Engineer: Which surface does the binder cover on this target, a toxin from Hyphomonadaceae?
The target sequence is MTSLRLTDDARRDLADIRAYTLGMHGRTQADRYMRVLREGLKTLRQHPAIGYPVEDIHPGYRCYQISFHRVFYKIFDDAIAVVAILHQSQLPESQFEERGFTDPNSPPEKDQT
The starting binder, a 90-residue minibinder, is RSLLERLYDRVVRARPEDRPAYIDAFRLEANFVREMLRDFLASDEPSSEEARRRARERLALINRRYANVDEIEALPGASAEEIAALLPDQ

Structure prediction before any mutation:
């Protein structure tokens, strides 16, 4: 069974999405939307090839859209690593540079202030 | 083009082995969008009759496409060409 893991940056993205949705649309909508994201990640875990390659952003990464958010991930032998969950309006290149994913041995998290 | 429209196209055009993943993705998005449209139509908030008419038309389209996806799932070995031949151009 392929495991799906979130980097610290991706976990932070989910928390930010929940906080934004809670503030804008209330608790019922936030809970509903987070459920949609969780179910979409389950689909991704079950079907890792469902996303499309994003070689032009970063070699070896794929993207899968769940509702209003794009999930950026990489497939390893026995796991899926989700490195970013970005709103469809965001430009992903700057986030990849800030998070240091240009070197596969770099730590996935950086000081982002 | 909306994500739901793109997912529907994927269901219709996919190879049989890829189709189950797109069916799952389509249903998740369709259910979410239908919930949002039903909430809008049930709301007491003021909205134009035109906006409400568009929401009802969109809901009807999603319902038709959901039914088509159910029929496609019942034909798991069908090629994309066979699927396209069975569905009216909508």

Analyst: It covers one face of a target helix and the neighbouring strand and loops. The binder's second helix supplies most contacts, with its first reaching target Gln65 and Ser67. All structures and outcomes here are computed, not measured, and real binding may differ. Each step is compared with the incumbent, the best design so far.

Engineer: Tell me plainly whether L3Y/L28R/F32L helps or harms predicted binding.

Analyst: It harms it greatly, and the model cannot place the variant reliably. In the starting binder, Leu3 rests against target Gln65 and Ser67, Leu28 against Glu39, and Phe32 against Arg32, Tyr33, Val36, Ser67 and Phe68. Three packing residues change together, so none can be singled out.

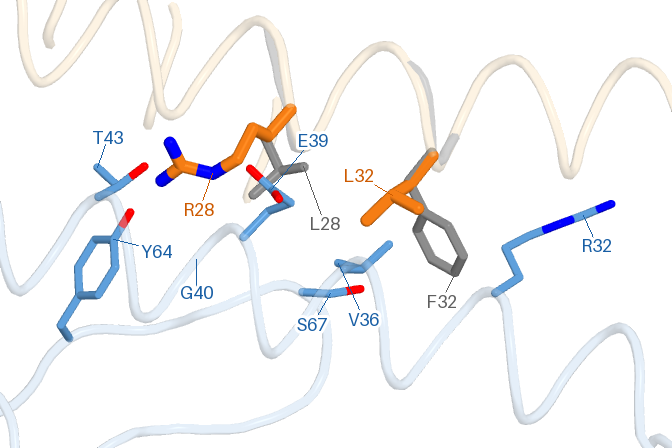
F32L and L28R are overlaid on the earlier pose near target Arg32, Val36, Glu39 and Ser67, with old side chains gray, new ones orange and target residues blue. Only one of the repeated predictions is pictured each time, with dashes for its possible hydrogen bonds; the text follows the consensus of the predictions, so the two can differ.

Engineer: Indicate whether R10Q raises, lowers or preserves predicted binding.

Analyst: It raises it, and this variant becomes the incumbent. The substitution removes a positive charge from the binder's first helix, but neither residue keeps steady contact with the target, so contacts don't explain the gain.

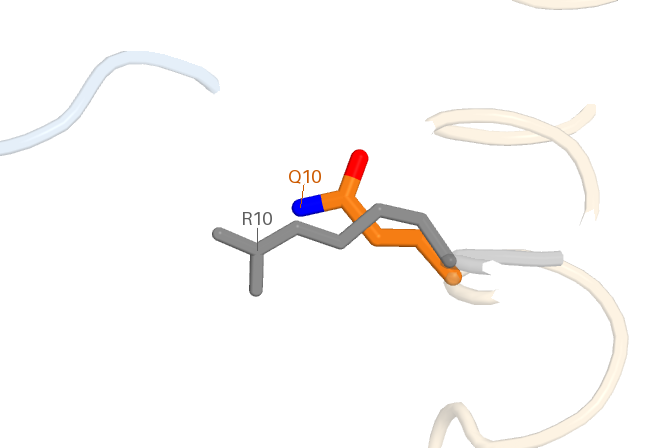
R10Q is shown with no target residue close enough to draw.

Engineer: Does D24E gain or lose predicted affinity?

Analyst: It gains, and is carried forward. Asp24, on the binder's second helix, only grazes target Thr43, Gln46 and His47. Glu24 hydrogen-bonds to Thr43 and packs against it. The extra methylene probably brings the same acidic group within reach of the threonine hydroxyl.

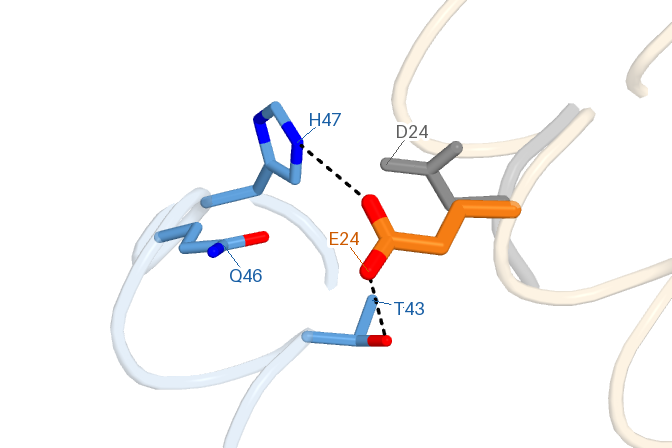
D24E is shown with target Thr43, Gln46 and His47.

Engineer: Is F32Y/R54Q/R58K expected to bind more strongly than the incumbent?

Analyst: Yes, and all three substitutions stay. Binder Tyr32 keeps the ring against target Arg32, Tyr33 and Val36, gives up the Ser67 and Phe68 contacts, and adds a hydrogen bond to Gln29. Binder Met36 now also touches that glutamine. Positions 54 and 58, on the third helix, make no steady target contact. The new hydroxyl is a plausible cause, but it isn't tested alone.

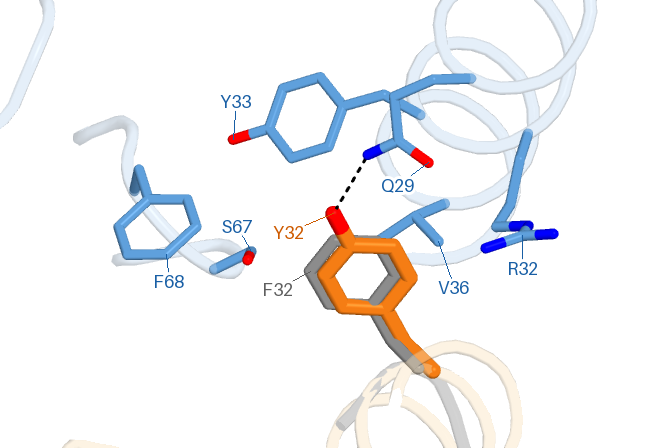
F32Y is shown with target Gln29, Arg32, Tyr33, Val36, Ser67 and Phe68.

Engineer: Could D39E cost the binder some of its modelled grip?

Analyst: Yes, the predicted grip loosens sharply, so Asp39 stays. Both the aspartate and the longer glutamate form a salt bridge from the binder's second helix to target Arg32, leaving the drop unexplained by contacts.

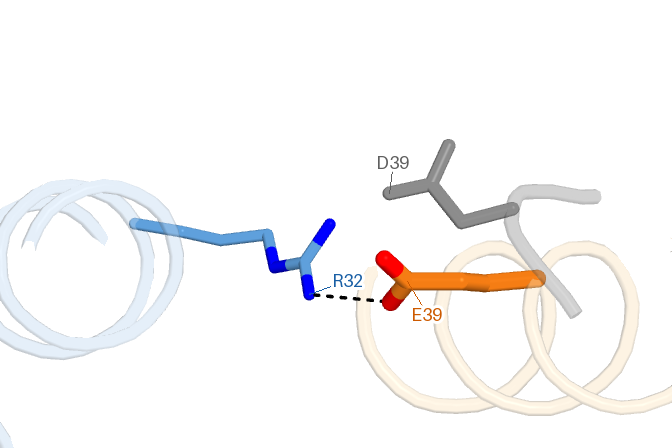
D39E is shown with target Arg32.

Engineer: Does E71R help or harm predicted binding?

Analyst: Neither, really, and the incumbent stands. This reverses a charge on the binder's third helix, where neither side chain steadily touches the target.

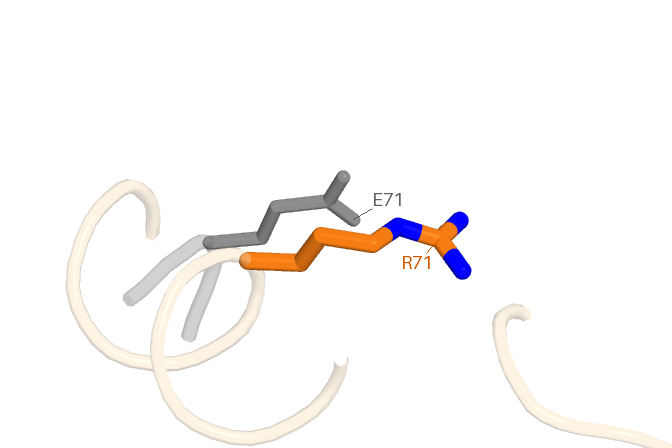
E71R is shown with no target residue within drawing range.

Engineer: Indicate whether Y22M/E29L/M36W raises, lowers or preserves expected binding.

Analyst: It lowers it steeply, leaving no trustworthy pose. On the incumbent's second helix, Tyr22 lies against target Ile50, Glu29 against Ser67, and Met36 against Gln29 and Arg32. The lost ring, the lost acid or the added tryptophan bulk could each contribute.

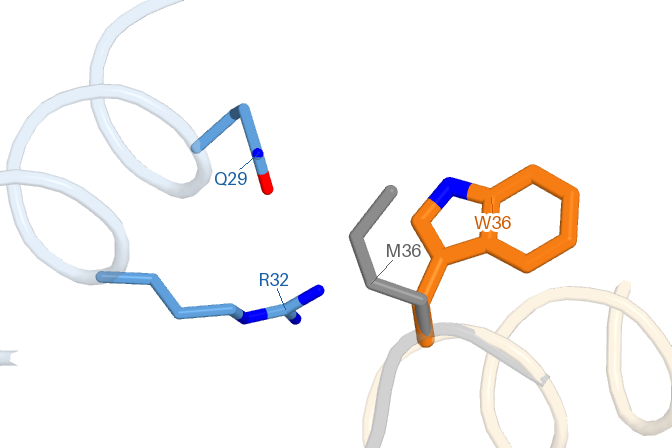
M36W is overlaid on the earlier pose beside target Gln29 and Arg32.

Engineer: Explain whether E29N gains or loses predicted affinity.

Analyst: It loses a great deal. Where binder Glu29 packs against target Ser67, Asn29 hydrogen-bonds to that serine's backbone. However, hydrogen bonds from binder Glu24 to target His47 and from binder Tyr32 to target Gln29 disappear. The shorter, neutral side chain may make its bond at the cost of shifting the helix.

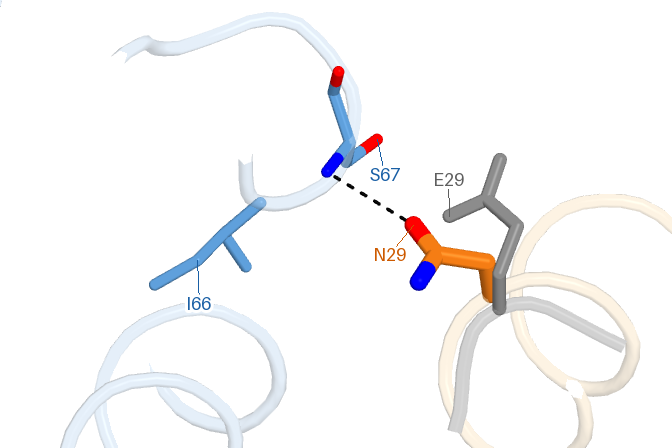
E29N is shown with target Ile66 and Ser67.

Engineer: Is E29W a stronger binder in the model?

Analyst: No, it is predicted to be far weaker, and its placement is uncertain. A bulky indole replaces the binder's glutamate against target Ser67. Since small asparagine also fares badly, the site may favor glutamate's combination of reach and charge.

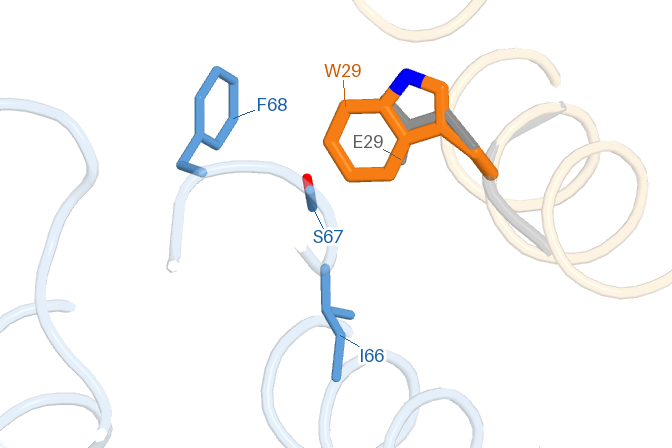
E29W is overlaid on the earlier pose near target Ile66, Ser67 and Phe68.

Engineer: Could R1Q/V33A/D39E/A80S loosen the predicted grip?

Analyst: No, the modelled grip tightens, making this the incumbent. Binder positions 1, 33 and 80 have no steady target contact before or after. Binder Glu39 keeps the salt bridge to target Arg32, and binder Glu29 gains a hydrogen bond to the backbone of target Ser67. D39E alone did badly, so its effect seems to depend on the accompanying substitutions, none of which is isolated.

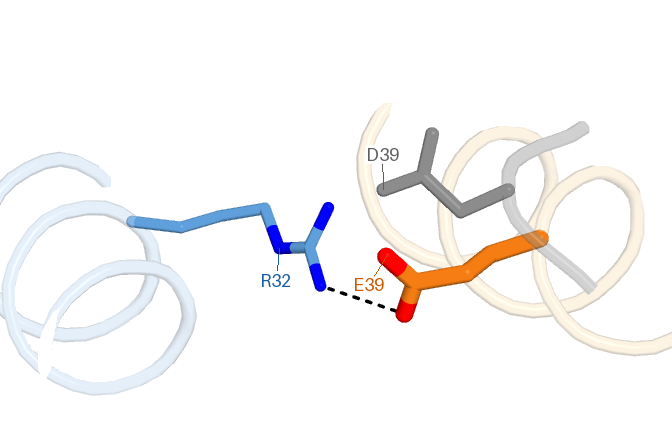
D39E is shown beside target Arg32.

Engineer: Tell me plainly whether L3A helps or harms expected binding.

Analyst: It harms it, so leucine stays. Leu3, on the binder's first helix, covers target Gln65 and Ser67, while alanine only brushes Ser67. Binder Ala21 also loses contact with target Ile50. The larger side chain probably helps seat the binder across the site.

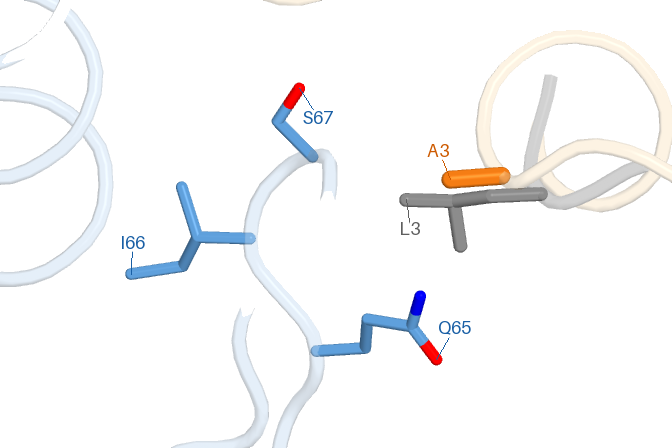
L3A is shown with target Gln65, Ile66 and Ser67.

Engineer: Does L28E raise, lower or preserve predicted binding?

Analyst: It lowers it severely, and no dependable pose emerges. Binder Leu28 sits against target Val36 and Glu39. Glutamate would put a charge against the valine and a second acid beside the target's own, both likely unfavorable.

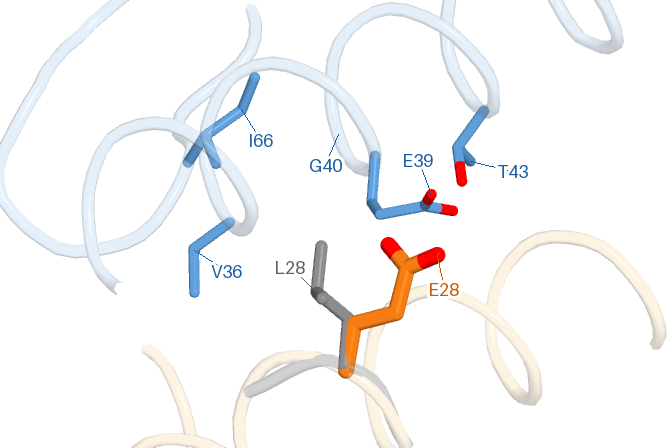
L28E is overlaid on the earlier pose near target Val36, Glu39, Thr43 and Ile66.

Engineer: Explain whether E39D gains or loses computed affinity.

Analyst: Neither; predicted affinity is about the same, and the binder keeps Glu39. Either acid pairs with target Arg32. Undoing D39E costs little here, which suggests that the earlier four-substitution gain comes from the other three, singly or together.

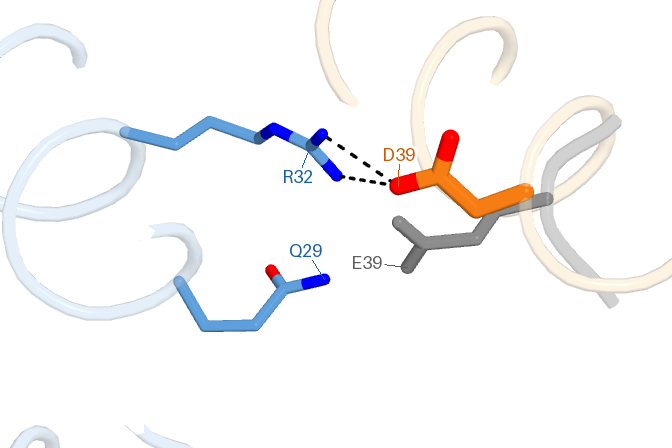
E39D is shown with target Gln29 and Arg32.

Engineer: Is L3Q/A21Q/L28W/Y32F predicted to be a stronger binder?

Analyst: No, far weaker, with no convincing pose. Polar glutamines replace binder Leu3, against target Gln65 and Ser67, and little Ala21, against His47 and Ile50. Tryptophan may crowd the spot Leu28 fills by target Val36, and phenylalanine lacks the hydroxyl that bonds to target Gln29. These effects can't be separated.

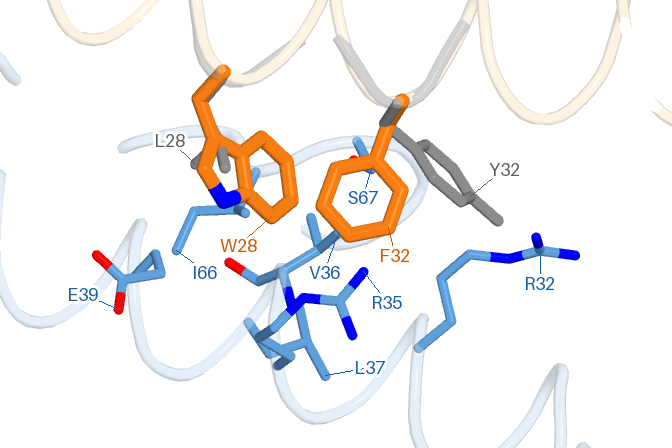
Y32F and L28W are overlaid on the earlier pose near target Arg32, Val36, Glu39 and Ser67.

Engineer: Could R6S/Q10I/E29T/E39Y cost some of the expected grip?

Analyst: Yes, the predicted grip loosens drastically and the binding position becomes unclear. Three replaced binder residues make polar contacts: Arg6 hydrogen-bonds to target Gln65, Glu29 now hydrogen-bonds to both the backbone and side chain of Ser67, and Glu39 pairs with Arg32. Gln10 has no steady contact. Losing those polar links together is a plausible cause.

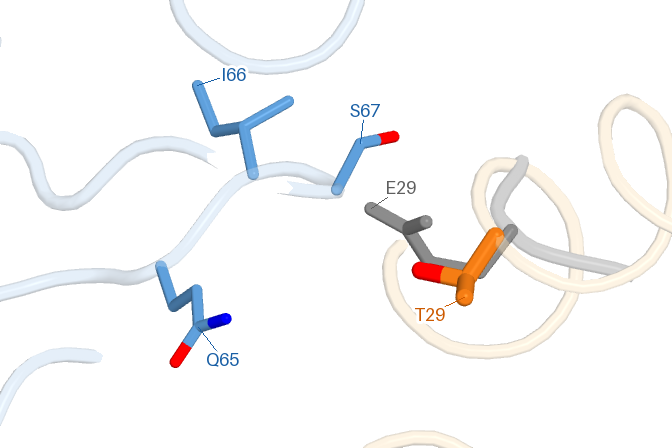
E29T is overlaid on the earlier pose near target Gln65, Ile66 and Ser67.

Engineer: Does A21Q/E29Y/Y32M help or harm modelled binding?

Analyst: It harms it badly, and the model settles on no reliable pose. The variant enlarges binder Ala21 beside target His47 and Ile50, removes the acid that bonds to Ser67, and replaces the ring lying on the target helix with a flexible chain. Any of these could matter.

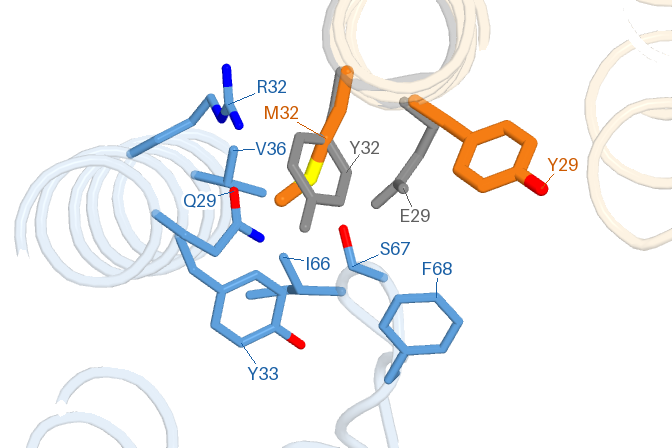
Y32M and E29Y are overlaid on the earlier pose near target Gln29, Tyr33, Val36 and Ser67.

Engineer: Indicate whether Y32Q raises, lowers or preserves predicted binding.

Analyst: It lowers it greatly, and the binder can't be placed with confidence. Binder Tyr32 hydrogen-bonds to target Gln29 and now packs against Arg32, Tyr33, Val36 and Ser67. Glutamine can form hydrogen bonds but lacks the broad, flat face, so the ring is probably what matters. That fits the phenylalanine of the starting design.

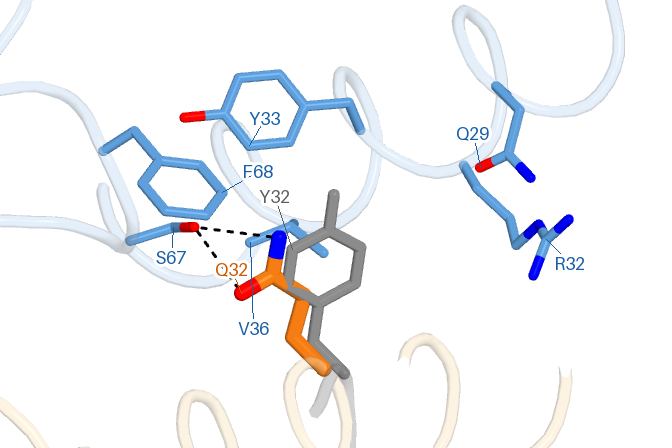
Y32Q is shown with target Gln29, Arg32, Tyr33, Val36, Ser67 and Phe68.

Engineer: Does E35R gain or lose expected affinity?

Analyst: It loses heavily, with no credible pose. Glu35, on the binder's second helix, packs against target Arg32 and forms salt bridges with both Arg32 and Arg35. Arginine there would probably turn attraction into repulsion.

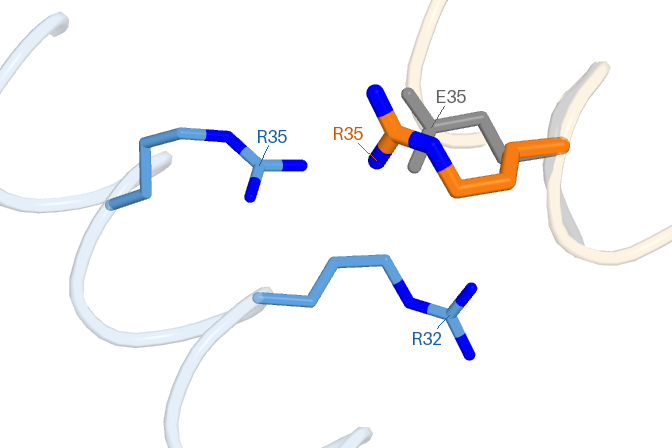
E35R is overlaid on the earlier pose beside target Arg32 and Arg35.

Engineer: Which design comes out best overall?

Analyst: The one carrying R1Q/R10Q/D24E/F32Y/V33A/D39E/R54Q/R58K/A80S. It is predicted to bind far better than the start, and the model is confident of its interface.
Its sequence is QSLLERLYDQVVRARPEDRPAYIEAFRLEANYAREMLREFLASDEPSSEEARRQAREKLALINRRYANVDEIEALPGASSEEIAALLPDQ

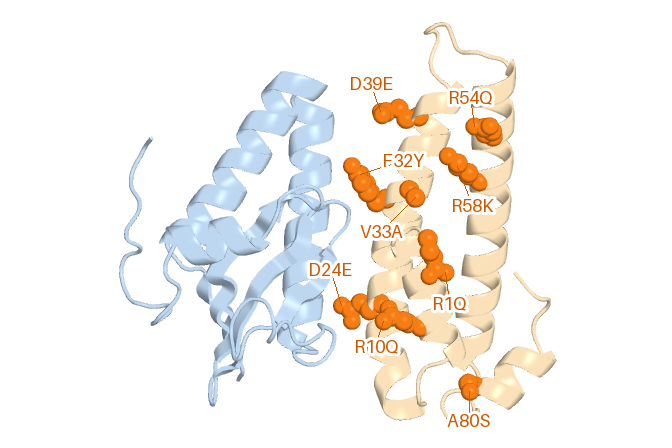
The final complex shows the target in pale blue and the binder in pale orange, with side chains that differ from the start as orange spheres.

Engineer: What does this target want from a binder?

Analyst: The predictions favor an aromatic ring at binder position 32 lying on the target helix, here a tyrosine that also reaches target Gln29. They favor leucine at 28 against target Val36 and Glu39, and leucine at 3 against Gln65 and Ser67.

Around that packing they favor acids: glutamate at binder position 24 for target Thr43, at 29 for Ser67, and at 35 for Arg32 and Arg35. Binder position 39 also pairs with target Arg32, and takes either acid in the final design. Binder Arg6, Ala21, Tyr22 and Met36 complete the interface, though none is tested alone.

The predictions argue against shrinking Leu3, putting an acid at 28, replacing Glu29, removing the ring at 32 or placing a positive charge at 35. They also caution against judging by contacts alone, since a substitution that keeps its salt bridge can fare badly and one that never steadily touches the target can help.